# A nanobody against a colicin E3-like ribonuclease domain

The nanobody covered a patch of strands and loops on a bacterial colicin E3-like ribonuclease domain-containing protein, where basic side chains lay beside a small hydrophobic surface. All structures and effects of sequence changes described here were computed, not measured.

Target sequence: MSPVGRTNDDWLGSQVKVNRKGNSRWRNAEGSRLYEWDSTHGHIEAYNKRGHHVGVLDSETGQLIGAAVKGRSIDV

Starting binder: EVQLVESGGGLVQPGGSLRLSCAASGFTISSYYMSWVRQAPGKGLEWIGEIKKDGSTKYNPSLKSLVTISRDNSKNTLYLQMNSLRAEDTATYYCTADDDYGTPGFLGFEYWGQGTTVTVSS

Modelled complex:
Amino acid sequence: MSPVGRTNDDWLGSQVKVNRKGNSRWRNAEGSRLYEWDSTHGHIEAYNKRGHHVGVLDSETGQLIGAAVKGRSIDV
Amino acid sequence: EVQLVESGGGLVQPGGSLRLSCAASGFTISSYYMSWVRQAPGKGLEWIGEIKKDGSTKYNPSLKSLVTISRDNSKNTLYLQMNSLRAEDTATYYCTADDDYGTPGFLGFEYWGQGTTVTVSS
């Protein structure tokens, strides 16, 4: 199946984009949460400041829609 | 290994009360923000409330008159007291933990239990 793209004015658009190489990443204002786009499902993967997964967020509202997946992490 | 194990769910009549427990292992609950979250059949996740590291609580405004969150640090156990239960309170109830819950809004939790099911039926 084709990847799901982001939409204009989605929830991630209100977050701070992180200047980095590799996968695009966003953060909240205080840096306590990191976000990456899940193009397979059209959702947002959320992580804590240590890079551990904390849940799945809705692309339009940022509302928590899924629990953390044990062992899922990103480099921080 | 971090584990959260909920218990105390079951069948209860409308107007009844129930106390859920969440036994934690692998960490000290007073060092974490502890929360309760529920999911009714076919519905999304709904945050119930939290107990912060200092013991203060915060609740979902729509539920705060019906629930009380407490903990017993000597037993490393979190509790949810629910009163005046209604059919719409039928859900799976999850215990959650996160060491950094200082952001505005409800943004997920690192540790989740398996859930305990509460059914409110006449």

Numbering is sequential along each chain and follows no antibody scheme. At the start, the binder's CDR3 loop set acidic side chains against target Arg33, Lys49 and Arg50, while its framework residues Leu45 and Trp112 rested on target Leu64 and its neighbours. Each mutant was made from, and compared with, the working design, meaning the best binder up to that point.

## CDR3 and the basic patch

The first mutant combined p.Asp99Asn and p.Leu107Gly. Binder Asp99 had formed a salt bridge with target Arg50, and the Leu107 backbone a hydrogen bond to target Arg33. The predicted verdict was strongly destabilizing for binding. No reliable pose emerged, but losing the negative charge opposite Arg50 was a plausible cause.

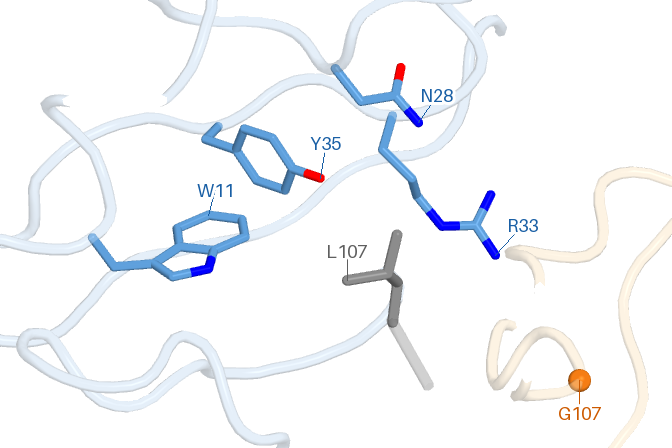
The p.Leu107Gly change, laid onto the earlier pose, with the old side chain in gray, the new in orange, and target Trp11, Asn28, Arg33 and Tyr35 in blue. In every panel, a dashed line is a polar contact in that particular model; a bond that most other predictions lack is treated as absent in the text.

The p.Gly102Asp and p.Glu110Asp changes replaced a glycine that grazed target Glu30 and a glutamate that hydrogen-bonded to target Asn48 and His52, lay against His52 and paired with Arg50. Within the binder, they greatly decreased predicted affinity. The new contacts were uncertain, though the shorter aspartate may have been unable to reach all of the glutamate's partners.

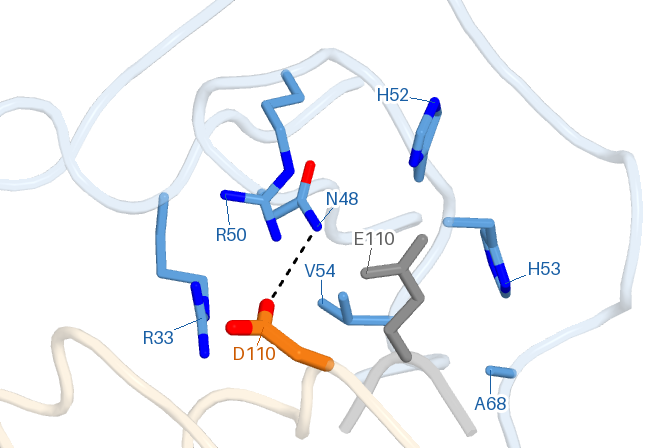
The p.Glu110Asp change among target Arg33, Asn48, Arg50, His52, His53, Val54 and Ala68.

In the p.Asp99Ser and p.Pro104Ser mutant, the partner of target Arg50 was replaced along with a proline that had no lasting target contact. Taken together, the changes appeared to disfavor modelled binding strongly. The binder could not be placed with confidence. Serine carries no charge, and removing proline may also have loosened the loop.

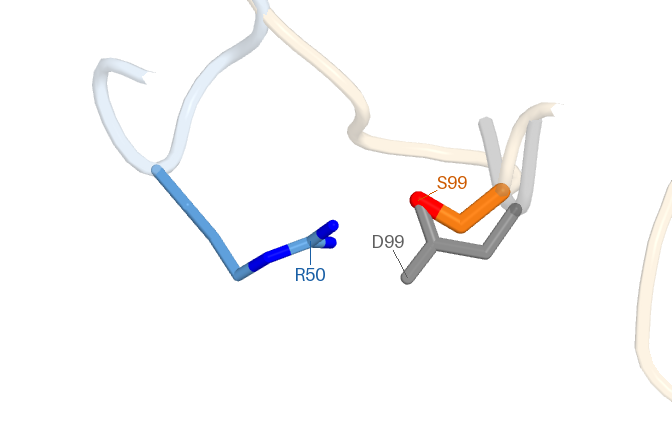
The p.Asp99Ser change, laid onto the earlier pose, beside target Arg50.

Pairing p.Gly102Lys with p.Glu110Asp again altered the glycine near target Glu30 and the glutamate engaging target Asn48, Arg50 and His52. The computed outcome was a much less stable complex, with no dependable pose. Opposite charges at binder position 102 had fared alike, which suggested that the cost lay in shortening Glu110, losing glycine's flexibility, or both.

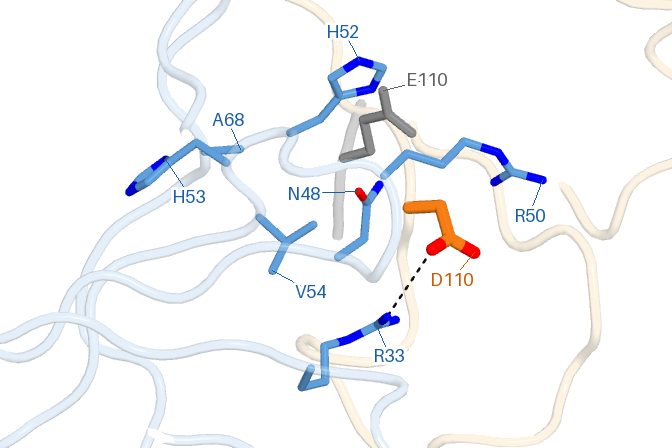
Target Arg33, Asn48, Arg50, His52, His53, Val54 and Ala68 around p.Glu110Asp.

The p.Leu107Val and p.Gly108Asn changes fell on neighbours whose backbones both hydrogen-bonded to target Arg33. Against the working design, this mutant was predicted to be a far poorer binder. Its pose was unresolved, but a branched valine and a side chain in place of glycine could each have restricted the backbone around Arg33.

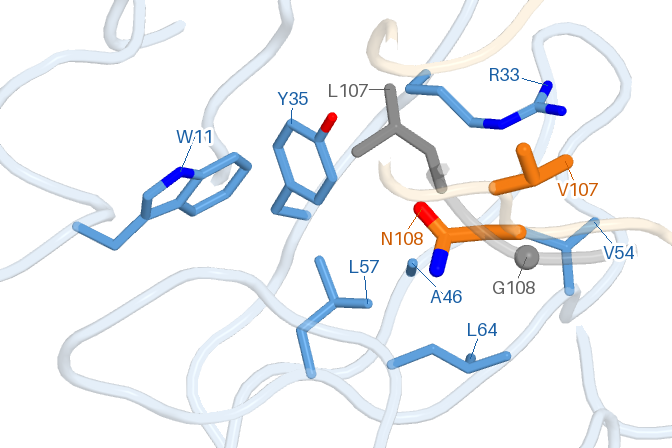
The p.Gly108Asn and p.Leu107Val changes with target Trp11, Arg33, Tyr35, Ala46, Val54, Leu57 and Leu64.

Another mutant carried p.Gly102Asn, near target Glu30, and p.Glu110Gln, at the contact with target Asn48, Arg50 and His52. Its predicted affinity decreased relative to the working design, and its contacts could not be read reliably. The loss was smaller than in the Asp110 mutants, perhaps because glutamine keeps glutamate's length and can still hydrogen-bond, although position 102 differed too.

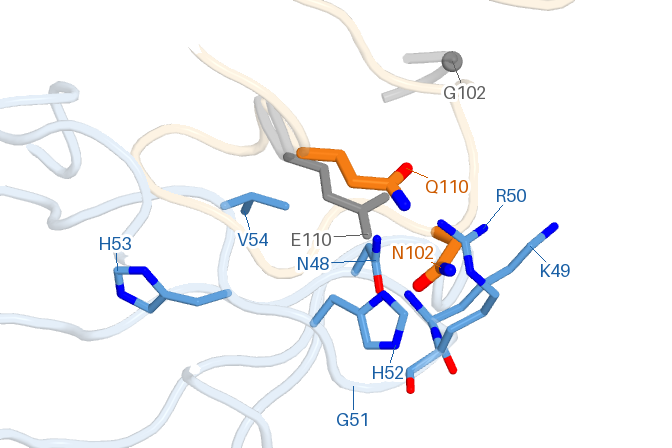
The p.Glu110Gln and p.Gly102Asn changes, laid onto the earlier pose, with target Asn48, Lys49, Arg50, Gly51, His52, His53 and Val54.

Both p.Asp98Gly and p.Gly108Ser altered partners of target Arg33, which binder Asp98 held by a salt bridge and Gly108 by a backbone hydrogen bond. The computed verdict was severely destabilizing for binding. No trustworthy pose remained, possibly because the arginine had lost both a countercharge and a well-fitted stretch of binder backbone.

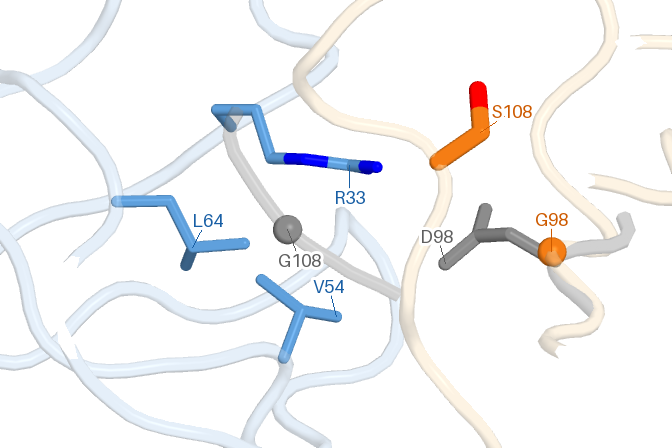
The p.Gly108Ser and p.Asp98Gly changes, laid onto the earlier pose, with target Arg33, Val54 and Leu64.

Next, p.Thr103Leu replaced a threonine that brushed target Asn28, Glu30 and Ser32, and p.Gly108Asp the glycine bonded to target Arg33. These changes sharply decreased the binder's expected affinity. With the pose uncertain, the cause was unclear, though another mutant lacking Gly108 hinted that a side chain fitted poorly there.

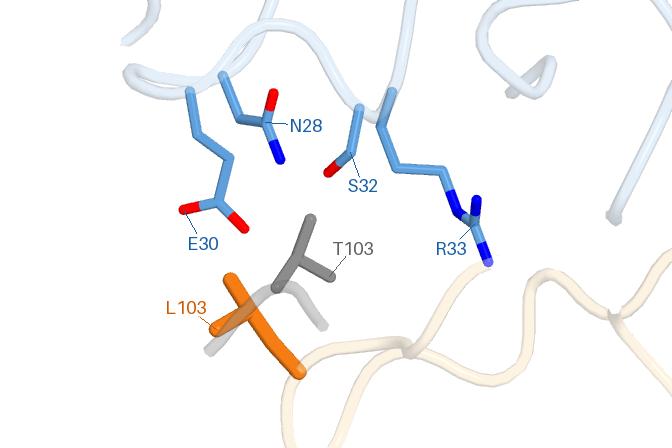
The p.Thr103Leu change, laid onto the earlier pose, with target Asn28, Glu30, Ser32 and Arg33.

## Around target Arg33 and Val54

Still on the starting sequence, p.Tyr101Ser replaced a tyrosine with no persistent target contact, and p.Phe109Tyr a residue bonded backbone to backbone with target Val54. Taken as a pair, they appeared to favor modelled binding, and both entered the working design. Binder Tyr109 kept the backbone bond, while Ser101 lightly touched target Ser32 and Arg33. A small residue at 101 may have let the loop settle closer, but neither change was tested alone.

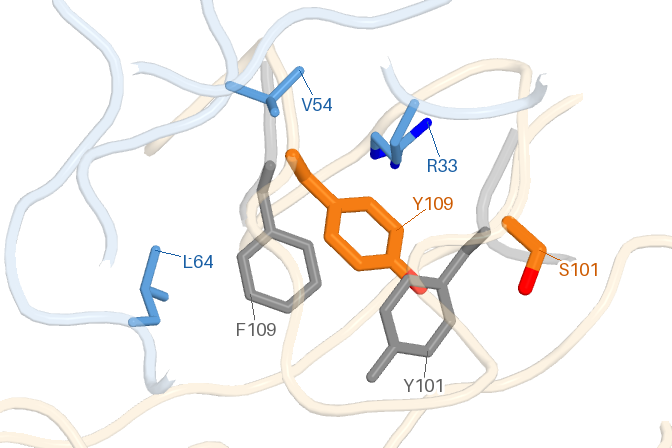
The p.Phe109Tyr and p.Tyr101Ser changes with target Arg33, Val54 and Leu64.

The CDR1 change p.Ile29Met, at a site without steady target contact, came with p.Leu107Gly, whose leucine now lay against target Arg33 and Tyr35. The predicted outcome was a more stable complex, and both were carried forward. Binder Met29 gained no lasting contact and Gly107 only grazed target Leu64, so the contacts did not explain the gain. The result cast suspicion on p.Asp99Asn in the first mutant, although the surrounding sequence had since changed.

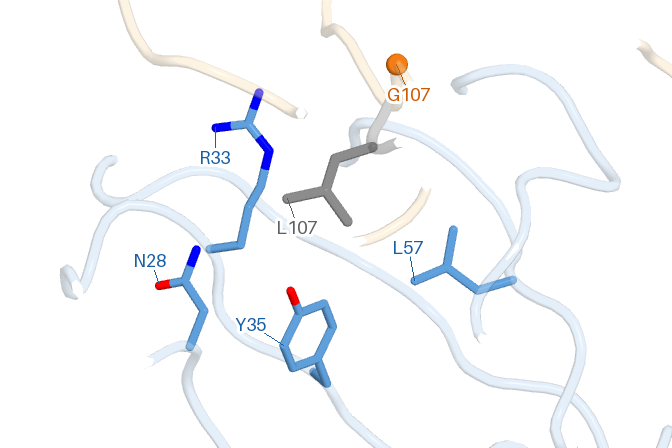
The p.Leu107Gly change with target Asn28, Arg33, Tyr35 and Leu57.

The p.Asp99Tyr and p.Tyr109Trp changes put large aromatics at the salt bridge to target Arg50 and the backbone bond to target Val54. Against the working design, they were predicted to leave a much poorer binder. No pose was convincing. Removing the acid at binder position 99 was again a likely cause, and tryptophan's bulk may have contributed.

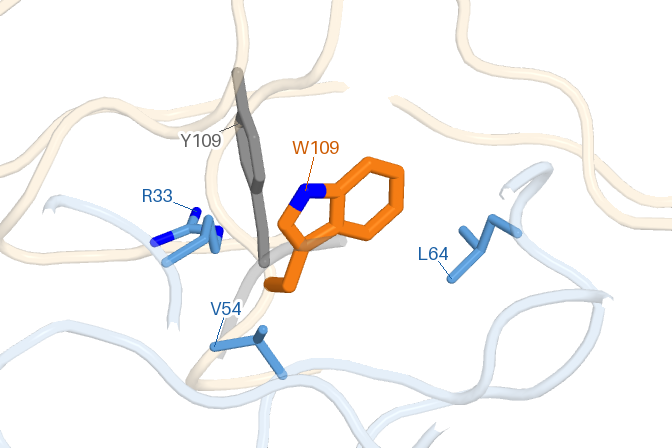
The p.Tyr109Trp change with target Arg33, Val54 and Leu64.

In the following mutant, p.Asp99Glu lengthened the acid paired with target Arg50, and p.Phe106Asn replaced a ring then resting on target Gln63. Predicted affinity increased relative to the working design, and both changes were kept. Binder Glu99 retained the Arg50 salt bridge, while binder Glu110 lost its own. The new Asn106 hydrogen-bonded to target Asn28 and, through its backbone, to target Arg33. These polar contacts may have suited the site better than the ring, though the longer acid could also have helped.

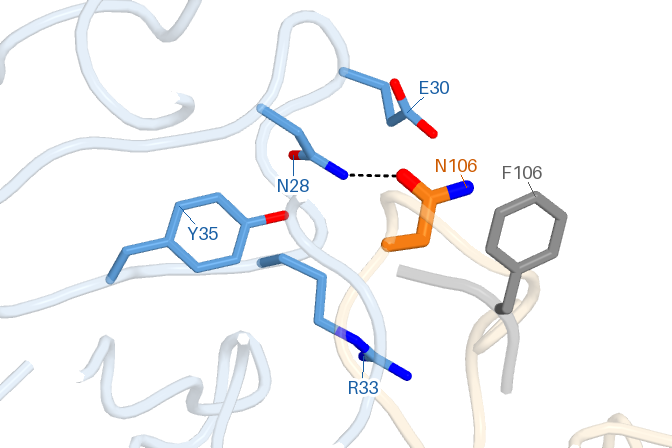
The p.Phe106Asn change, with the old binder laid onto the new pose, beside target Asn28, Glu30, Arg33 and Tyr35.

## Target Lys49, His52 and the surrounding surface

The p.Gly105Asn change replaced a glycine skimming target Trp11, Tyr35 and Gly62, and p.Glu110Asp shortened the partner of target Asn48 and His52. The predicted verdict was destabilizing for binding. Binder Asn105 had no steady contact. The new Asp110 kept Asn48 and formed salt bridges with target Arg33 and Arg50, but let go of His52, while binder Asp100 lost its contacts with target Ser32 and Arg33. The shorter acid seemed to rearrange the polar network at a cost that new contacts did not repay.

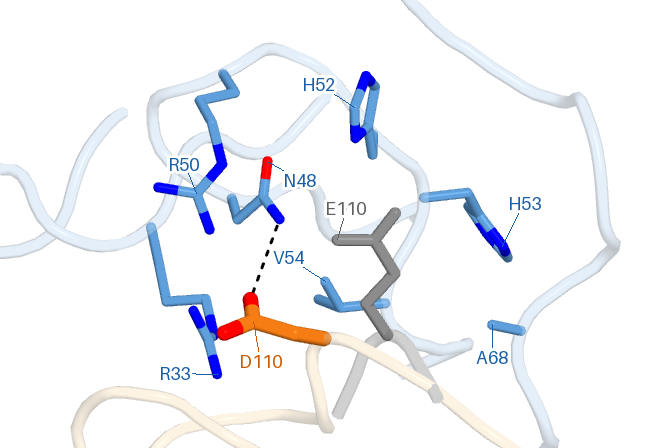
The p.Glu110Asp change with target Arg33, Asn48, Arg50, His52, His53, Val54 and Ala68.

The p.Asp100Lys change reversed the charge of a residue that touched target Ser32, bonded to Arg33 through its backbone and paired with Lys49. It came with p.Tyr109Trp, at the backbone bond to target Val54. Within the binder, the changes decreased predicted affinity. Binder Lys100 kept only the Ser32 contact, while Trp109 kept its bond and reached target Leu64. Replacing a salt bridge with like charges probably outweighed any benefit from that packing.

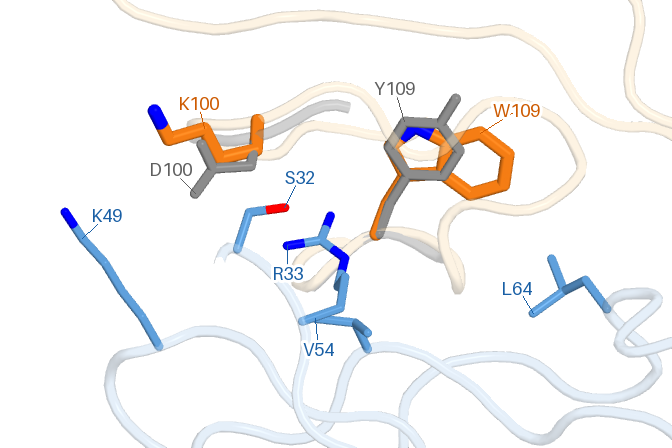
The p.Asp100Lys and p.Tyr109Trp changes with target Ser32, Arg33, Lys49, Val54 and Leu64.

The p.Gly108Asp and p.Glu110Leu changes replaced the glycine bonded to target Arg33 and the glutamate bonded to target Asn48 and His52. Together they appeared to disfavor modelled binding heavily. Both new side chains touched target Val54, and Asp108 gained a salt bridge to Arg33. However, the binder shifted, lifting its Leu45 off target Leu64, Ile65 and Gly66. Added bulk at 108 and lost hydrogen bonds at 110 could each have driven the shift.

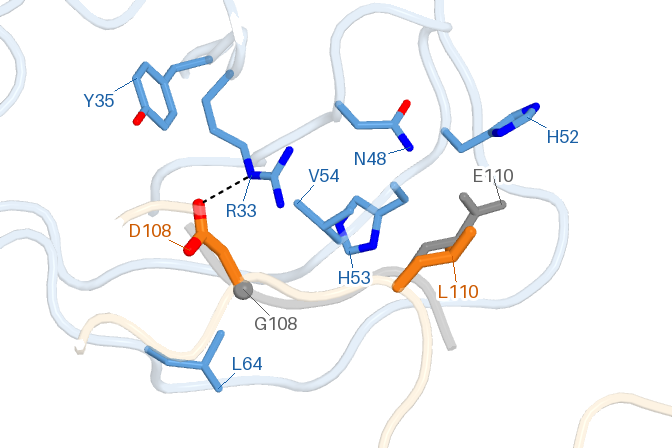
The p.Glu110Leu and p.Gly108Asp changes with target Arg33, Tyr35, Asn48, His52, His53, Val54 and Leu64.

The p.Asp100Tyr and p.Tyr109Leu changes fell on the aspartate contacting target Ser32, Arg33 and Lys49 and the tyrosine bonded to target Val54. The computed outcome was a greatly destabilized complex. Binder Tyr100 lay against Ser32 and Lys49, with a hydrogen bond to the lysine in place of the salt bridge. Binder Leu109 kept the backbone bond, but Asp98 lost a hydrogen bond to target Asn48, and Glu110 its packing against target His52. The missing charge at 100, the missing ring at 109, or both may have been responsible.

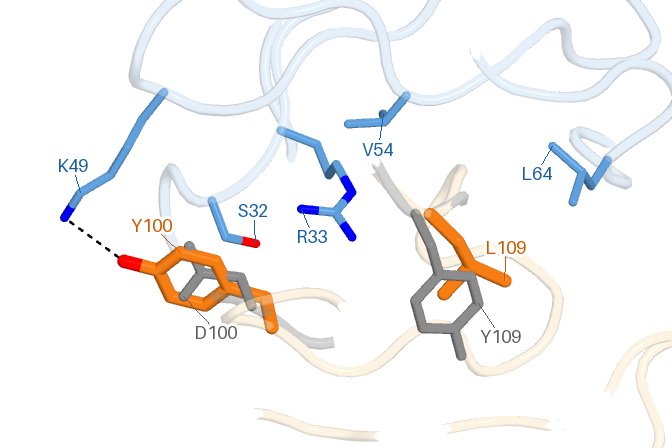
The p.Asp100Tyr and p.Tyr109Leu changes with target Ser32, Arg33, Lys49, Val54 and Leu64.

The p.Glu99Asp change shortened the partner of target Arg50, while p.Asn106Gln lengthened the residue bonded to target Asn28 and Arg33. Against the working design, the mutant was predicted to be a poorer binder. Binder Asp99 kept its salt bridge, but Gln106 turned to target Trp11 and the Gly62 backbone, and target Arg33 lost its bonds with binder Asp98 and Ser101. A looser hold on that arginine was a likely explanation.

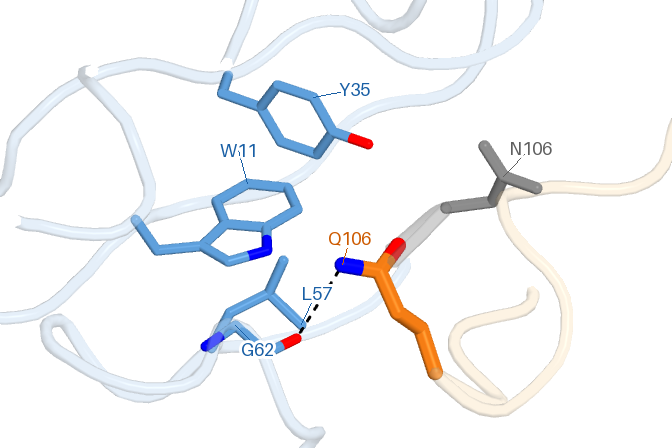
The p.Asn106Gln change, with the old binder laid onto the new pose, beside target Trp11, Tyr35, Leu57 and Gly62.

## The whole interface

The best design carried p.Ile29Met, p.Asp99Glu, p.Tyr101Ser, p.Phe106Asn, p.Leu107Gly and p.Phe109Tyr. It was predicted to bind far better than the starting nanobody, with a confidently modelled interface.

Final binder: EVQLVESGGGLVQPGGSLRLSCAASGFTMSSYYMSWVRQAPGKGLEWIGEIKKDGSTKYNPSLKSLVTISRDNSKNTLYLQMNSLRAEDTATYYCTADEDSGTPGNGGYEYWGQGTTVTVSS

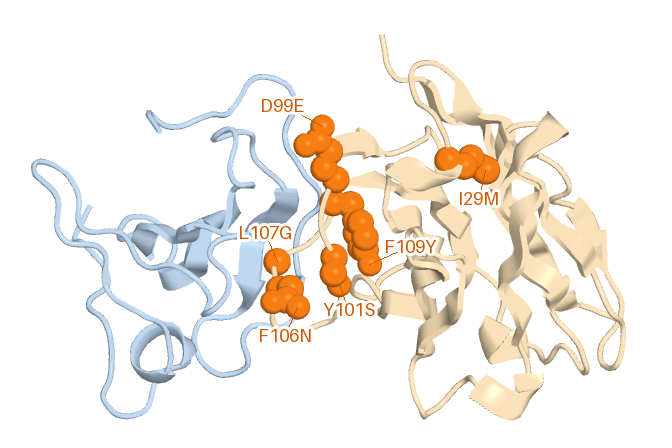
The whole final complex, with the target in pale blue, the binder in pale orange, and side chains that differ from the start as orange spheres.

The predictions favored an acidic CDR3 matched to the target's basic patch: binder Asp98 opposite target Arg33, glutamate or aspartate at 99 opposite target Arg50, and Asp100 opposite target Lys49. At binder position 110 they favored glutamate, apparently for its reach to target Asn48 and His52.

Target Arg33 was also held by the binder backbone at positions 100, 101, 106 and 108. The favored loop had small or polar residues around it, including Ser101, Gly107, Gly108 and an Asn106 that reached target Asn28. Binder Tyr109 bonded backbone to backbone with target Val54, and the hydrophobic framework residues Leu45 and Trp112 covered the target from Leu64 to Ala67.

Because the changes came in pairs, preferences at single positions remained inferences. Within that limit, the predictions argued against removing the binder's acids at 98 to 100, adding a side chain at 108, placing tryptophan or leucine at 109, shortening or neutralizing Glu110, and gaining a new contact at the expense of the framework packing or the network around target Arg33.